Designing a nanobody against UPF0102 protein EV699_11669

The target is UPF0102 protein EV699_11669 from Pseudomonadota: MAARKPPGHNDPGAENLSPAQRRGRVGEDQALHYLEGQGLRLVARNVRYPVGELDIVMLDGDCLVFVEVRRRRDAGFGSPAESVTRSKQQRLIRAAQYYLVQHPHRAGCRFDVIAITPGPCEARLEWIRDAFSA

The starting nanobody, numbered sequentially along its chain: QVQLVESGGGLVQAGGSLRLSCAASGFTSGNYPMAWYRQAPGKEREWVAAIGNRKPRNRYADSVKGRFTISRDNAKNTVYLQMNSLKPEDTAVYYCNVMNKVGPDFVRVYWGQGTQVTVSA

The two are predicted to dock like this:
Amino acid sequence: MAARKPPGHNDPGAENLSPAQRRGRVGEDQALHYLEGQGLRLVARNVRYPVGELDIVMLDGDCLVFVEVRRRRDAGFGSPAESVTRSKQQRLIRAAQYYLVQHPHRAGCRFDVIAITPGPCEARLEWIRDAFSA
Amino acid sequence: QVQLVESGGGLVQAGGSLRLSCAASGFTSGNYPMAWYRQAPGKEREWVAAIGNRKPRNRYADSVKGRFTISRDNAKNTVYLQMNSLKPEDTAVYYCNVMNKVGPDFVRVYWGQGTQVTVSA
């Protein structure tokens, strides 16, 4: 289904990304680099389905890991950076189910969150393993 | 306090080469994951290359594969980016990025101030 934002704003052919979109791509790159340093291997990125999107798909040994990258404003009153709303969790679960139909996996799967929070020295990146269950 | 100092940028003609350095200091422990990013005027900051913290596992963006080589000297706590066959589209400020472990499941992510690379046609 179409995104809630205007089609032009989400147009893949748009030449410039908004500041928020640019921060999102850097955050995903940082999350990927961090997880690779922890021994995980990249399988896929930005897998999109009508029901939802998977930011990063990785292997931790034989375990397939669906990684959601979240950002939190330093002084904002938003959701906790390590929390994923129930609605978002359901979209991620549905997207993962679609992924697994197309890419069967014999071993276990899990959902992890990488939370990126501004801090005194720059940004902090936290890895929350097994952040929620299907 | 962690400090990252990039150097080696400059003006070069297309087809030329430059070698960037990123010296890291203020870390409490040894090898760190390090990466290079770049940002052209009016464009998003983008990942260029990364080098792992255990066994060297070099990764490159598709746009630079075969032309750029990342390496590190652990004794000097320095990462290098050798840039060959430079193109005008490589013009950007290049930033060093480092992740320093500060807890069991989190790191702090540091950026350098950047070094300008300008490639003239």
């Amino acid at each position: 289904m179409a995104a809630r934002k205007p089609p032009g704003h989400n147009d893949p052919g748009a030449e410039n990304l908004s500041p928020a979109q640019r921060r999102g791509r850097v955050g995903e790159d940082q999350a990927l680099h961090y997880l690779e340093g922890q021994g995980l291997r990249l399988v896929a990125r930005n897998v999109r389905y009508p029901v939802g999107e998977l930011d990063i798909v990785m292997l931790d040994g034989d375990c397939l890991v669906f990684v959601e990258v979240r950002r939190r404003r330093d002084a904002g009153f938003g959701s906790p950076a390590e929390s994923v709303t129930r609605s978002k969790q359901q979209r991620l679960i549905r997207a993962a189910q679609y992924y697994l139909v197309q890419h069967p996996h014999r071993a276990g799967c899990r959902f992890d969150v990488i939370a990126i929070t501004p801090g005194p020295c720059e940004a902090r990146l936290e890895w929350i393993r097994d952040a929620f269950s299907a | 306090q962690v400090q990252l100092v990039e150097s080696g940028g400059g003006l070069v003609q297309a087809g030329g080469s430059l070698r960037l350095s990123c010296a890291a200091s203020g870390f409490t422990s040894g090898n760190y994951p390090m990466a290079w990013y770049r940002q052209a005027p009016g464009k998003e900051r983008e990942w260029v290359a990364a080098i792992g913290n255990r066994k060297p596992r070099n990764r490159y963006a598709d746009s630079v594969k075969g032309r750029f080589t990342i390496s590190r000297d652990n004794a000097k706590n320095t990462v290098y980016l050798q840039m060959n066959s430079l193109k005008p589209e490589d013009t950007a400020v290049y930033y060093c990025n480092v992740m320093n472990k500060v807890g069991p499941d989190f790191v702090r992510v540091y950026w350098g101030q950047g070094t300008q690379v300008t490639v003239s046609a």

All structures and binding effects described here come from computer prediction, not from experiments.

1. What does Pro33Asn do in the nanobody's CDR1, where the proline rests against the target's His33? Predicted binding is weaker. The asparagine only grazes target His33, Tyr34 and Gly37, which suggests that a flexible polar side chain fits here less snugly than the proline ring.

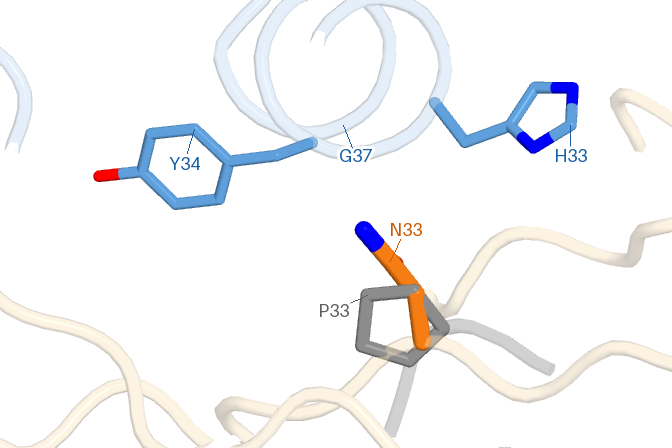
Pro33Asn is shown with target His33, Tyr34 and Gly37, with the old side chain gray, the new one orange and target residues blue. Dashes in these pictures mark polar contacts in a single prediction; the discussion ignores those that don't recur across predictions.

2. Does Ile51Leu matter, at a CDR2 residue that just brushes target His33? The modelled interaction is essentially unchanged, and the starting design remains the incumbent. Leucine is equally peripheral, so rearranging this hydrophobic side chain probably alters little that the target meets.

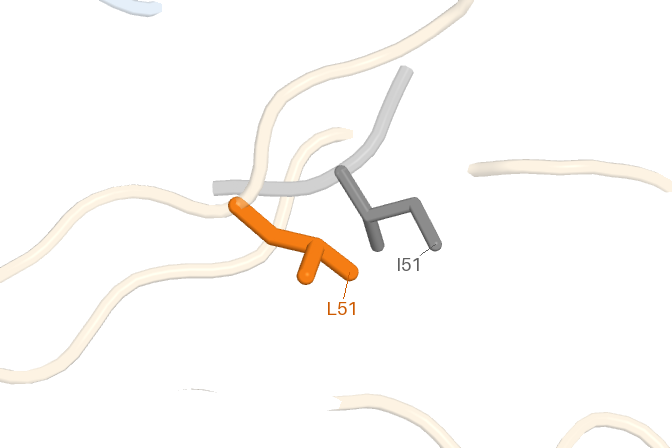
The Ile51Leu replacement is shown, with no target residue near enough to draw.

3. What follows from Val107Met in CDR3, where valine lies against target Tyr34 and Leu125 and forms a backbone hydrogen bond with the latter? The replacement is predicted to destabilize the complex greatly. No reliable binding arrangement emerges. Methionine may be too long for a spot where the two backbones must come close.

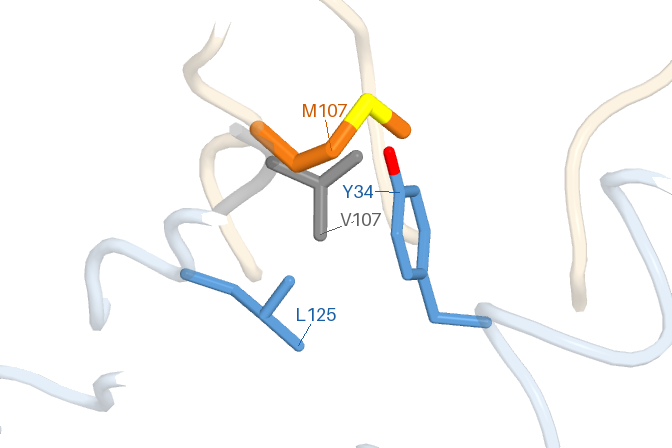
Val107Met is shown with target Tyr34 and Leu125.

4. How does Val109Tyr fare, further along CDR3, where valine touches target Ala123 and pairs with its backbone? Predicted binding is far weaker, and the nanobody cannot be placed with confidence. The large aromatic ring probably crowds the site and disturbs the backbone pairing.

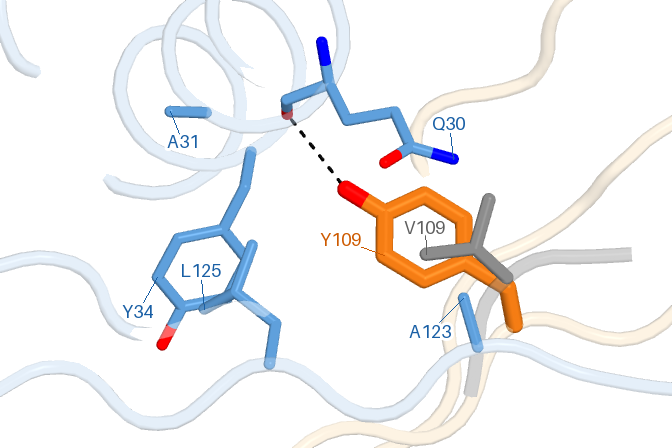
Val109Tyr is shown with target Gln30, Ala31, Tyr34, Ala123 and Leu125.

5. What about Ala35His in CDR1, where alanine makes only glancing contact with target His33? The modelled interaction gets much weaker, with no dependable pose. A light contact need not mean spare room: histidine may collide with the target or with neighbouring nanobody side chains.

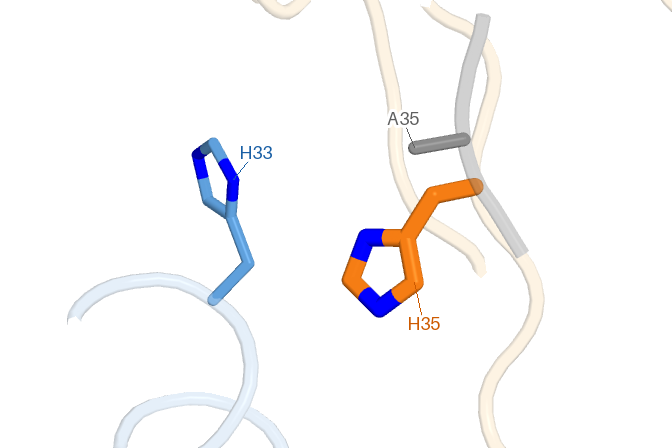
Ala35His is shown with target His33.

6. What comes of Gly52Thr, at a CDR2 glycine with no consistent target contact? It is predicted to stabilize the complex, and this variant becomes the incumbent. Thr52 settles against target Gly37, while the nanobody's Arg54 gains contact with Gly37 and Gln38. Glycine leaves the end of this target helix exposed, so threonine plausibly covers it while steadying the nanobody loop.

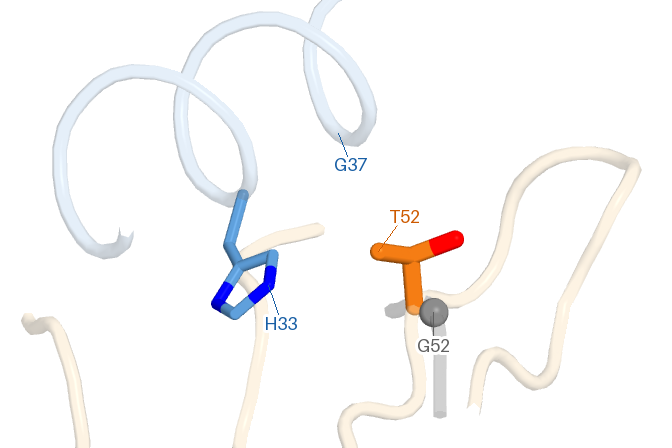
Gly52Thr is shown with target His33 and Gly37.

7. What happens when Asn31His, Tyr32Leu, Arg59Ala and Asp105Leu come together? The two CDR1 residues have no lasting target contact. Arg59 in CDR2 forms a salt bridge with target Glu36, and Asp105 in CDR3 touches target Trp127 and pairs with its backbone. Predicted binding is much weaker, and no trustworthy pose remains. Removing the salt bridge is a plausible cause, but the four replacements cannot be separated.

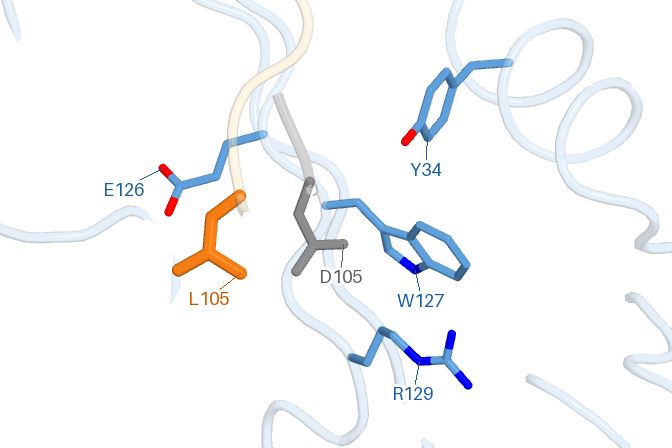
Asp105Leu is shown with target Tyr34, Glu126, Trp127 and Arg129.

8. How does Pro33Asn behave with Thr52 present and the proline still resting on target His33? The modelled interaction gets far weaker. Asn33 merely skims target Gly37, and the nanobody's Asp105 loses its packing against target Trp127. Proline thus seems valuable in either setting, perhaps because its rigidity helps position the whole binding face.

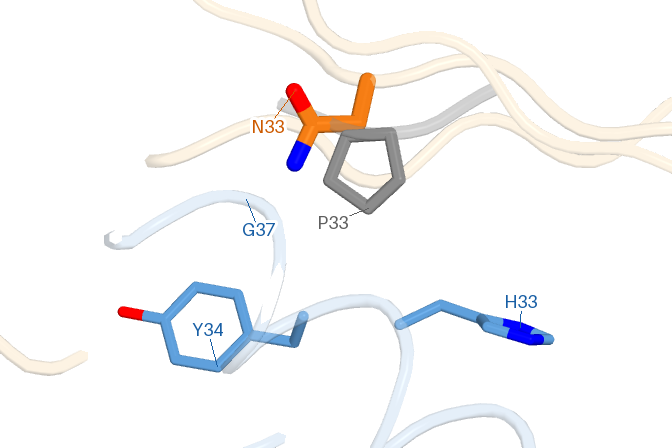
Pro33Asn is shown with target His33, Tyr34 and Gly37.

9. What is the effect of Asp105Ser with Phe106Val in CDR3? The aspartate lies against target Trp127 and pairs with its backbone, while the phenylalanine touches target Arg124 and Glu126. Predicted binding is stronger, making this the new incumbent. The new residues keep the same partners, so contacts do not explain the gain. Removing a negative charge near Glu126 may help, as may valine's preference for an extended strand, but neither replacement is tested alone.

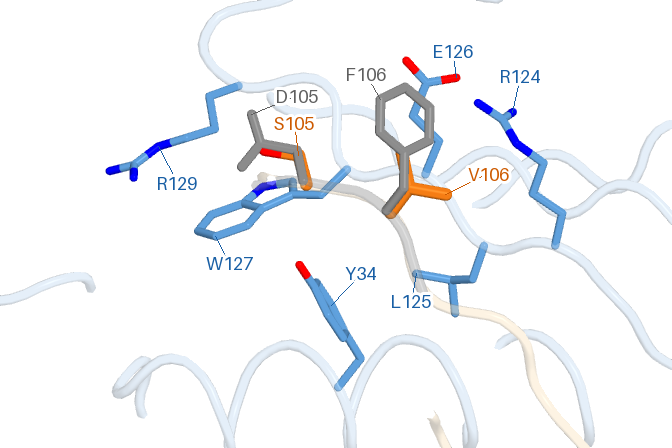
Asp105Ser and Phe106Val are shown with target Arg124, Glu126 and Trp127.

10. How do Met99Ile and Val109Ile work together in CDR3, where methionine meets target Gln30 and Tyr34, and valine meets Ala123? They are predicted to destabilize the complex. Ile99 keeps methionine's partners, and Ile109 additionally reaches target Gln30, Ile116 and Leu125. However, nanobody Arg54, Ser105 and Val106 lose packing against target Gly39, Trp127 and Glu126, respectively. The local gain may come at the cost of shifting the loops.

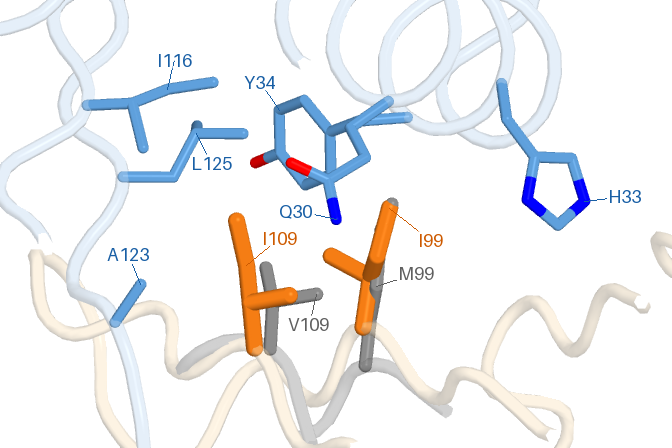
Val109Ile and Met99Ile are shown with target Gln30, Tyr34, Ile116, Ala123 and Leu125.

11. And Val109Ile alone, replacing the valine that contacts and pairs with target Ala123? Predicted binding is about the same, so the incumbent stays. Isoleucine preserves the backbone bond and adds contact with target Gln30 and Leu125. The previous setback therefore seems to stem from Met99Ile or from the combination.

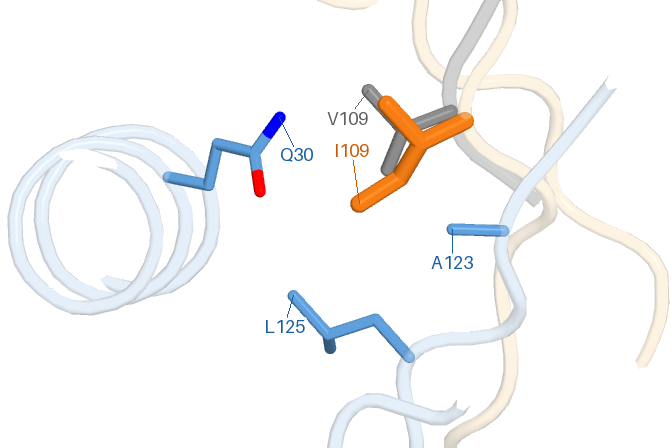
Val109Ile is shown with target Gln30, Ala123 and Leu125.

12. What results from Arg59Lys, Asn97Leu, Ser105Asp and Val106His? Arg59 makes the salt bridge to target Glu36, and Asn97 at the base of CDR3 grazes target Gln30. Ser105 pairs with target Trp127, while Val106 touches target Arg124 and Glu126. The modelled interaction gets much weaker, leaving no credible pose. Lysine keeps the charge but may lack arginine's reach, though any of these replacements could contribute.

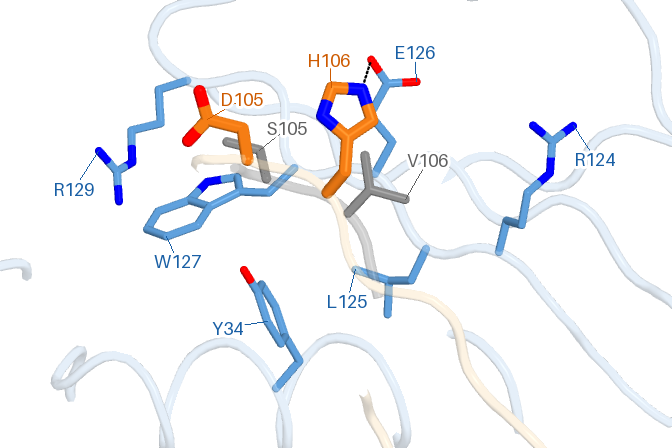
Ser105Asp and Val106His are shown with target Arg124, Glu126, Trp127 and Arg129.

13. Where do Met99Ile, Asn100Glu, Val107Ala and Val109Ile lead, all in CDR3? Met99 touches target Gln30 and Tyr34, and Asn100 has no regular partner. Val107 sits against target Tyr34 and Leu125, and Val109 against Ala123. The set is predicted to stabilize the complex and becomes the incumbent. Ile99 and Ala107 retain the old contacts, Glu100 stays clear of the target, and Ile109 extends to Gln30, Ile116 and Leu125. Hydrogen bonds appear from nanobody Ile51 to target His33 and from Pro104 and Ser105 to target Arg129, although packing by Trp47 on His33 and Val106 on Glu126 is lost. Since the two isoleucines were unfavorable as a pair, Val107Ala, Asn100Glu or both make the difference. The smaller alanine may leave the isoleucines room.

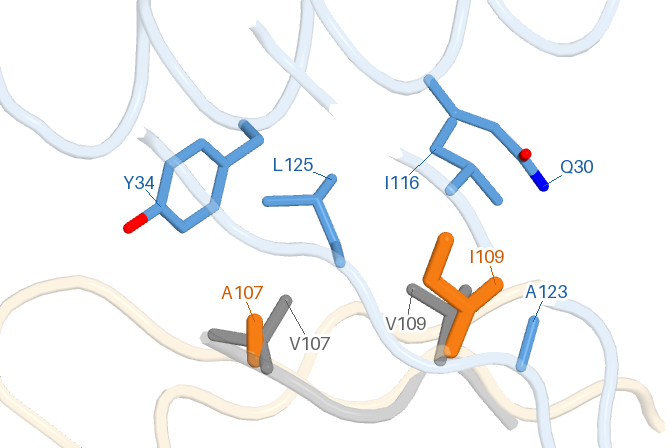
Val109Ile and Val107Ala are shown with target Gln30, Tyr34, Ile116, Ala123 and Leu125.

14. What do Ala50Thr, Ile99Tyr, Ser105Thr and Ile109Ser bring? Ala50 in CDR2 rests on target His33, and Ile99 on Gln30 and Tyr34. Ser105 bonds with target Trp127 and Arg129, while Ile109 nestles among Gln30, Ile116, Ala123 and Leu125. Predicted binding is far weaker. New hydrogen bonds link Thr50 to target His33, and Tyr99 and Ser109 to target Gln30. Yet the packing at nanobody positions 105 and 109 disappears, as do the bonds to Arg129 and the contacts of Pro33 and Ile51 with His33. The added polar bonds apparently cannot repay these losses.

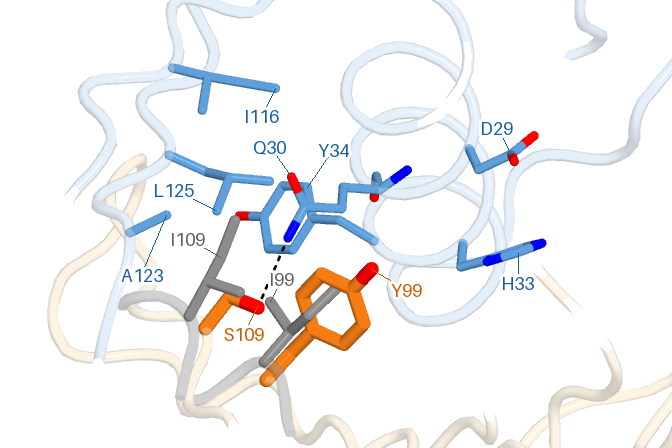
Ile109Ser and Ile99Tyr are shown with target Gln30, Tyr34, Ile116, Ala123 and Leu125.

15. How does Ile99Tyr fare alongside Tyr110Lys, given that the isoleucine touches target Gln30 and Tyr34 and the CDR3 tyrosine touches target Glu122? The modelled interaction gets weaker. Tyr99 bonds to the backbone of Gln30 and reaches His33, and Lys110 contacts Glu122 without a salt bridge. Nanobody Ile51 and Pro104 lose their hydrogen bonds, and Ala107 its packing on target Leu125. The bulky Tyr99 may displace its neighbours, though its effect is not isolated.

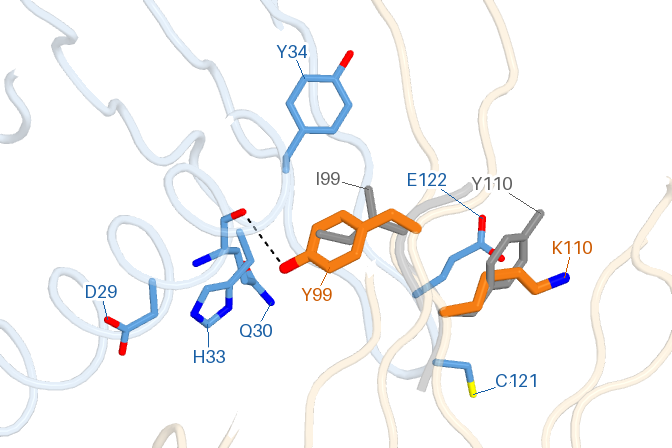
Ile99Tyr and Tyr110Lys are shown with target Gln30, His33, Tyr34 and Glu122.

Which design comes out best? Variant 13 does, with a confidently modelled interface and much stronger predicted binding than the start. It carries Gly52Thr, Met99Ile, Asn100Glu, Asp105Ser, Phe106Val, Val107Ala and Val109Ile: QVQLVESGGGLVQAGGSLRLSCAASGFTSGNYPMAWYRQAPGKEREWVAAITNRKPRNRYADSVKGRFTISRDNAKNTVYLQMNSLKPEDTAVYYCNVIEKVGPSVARIYWGQGTQVTVSA

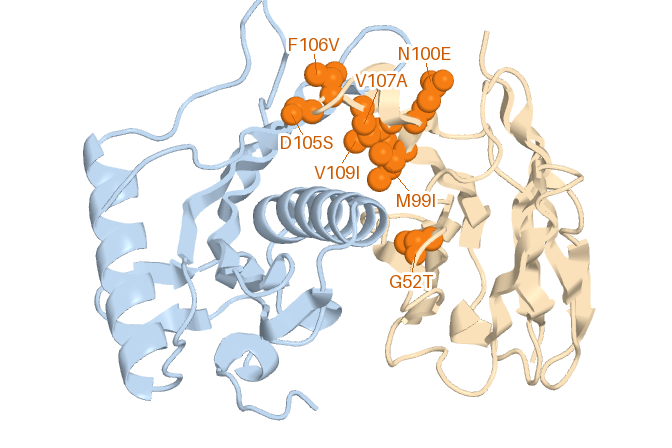
The final complex is shown with the target pale blue, the nanobody pale orange and the side chains that differ from the start as orange spheres.

What does this target want from a binder? The predictions favor an extended CDR3 whose positions 105, 107 and 109 pair backbone to backbone with target Trp127, Leu125 and Ala123. The preferred combination has small, polar serine at 105 near target Arg129, valine at 106, alanine at 107, and branched hydrophobic residues at 99 and 109.

Along the target helix, the predictions favor nanobody Pro33 and Ala50 against His33, Thr52 over Gly37, and Arg59 opposite Glu36. Nanobody Glu44 and Arg108 add salt bridges to target Arg23 and Glu122, though neither is varied here. The models argue against bulky side chains at nanobody positions 35, 107 and 109, asparagine at 33, and trading close packing for extra hydrogen bonds.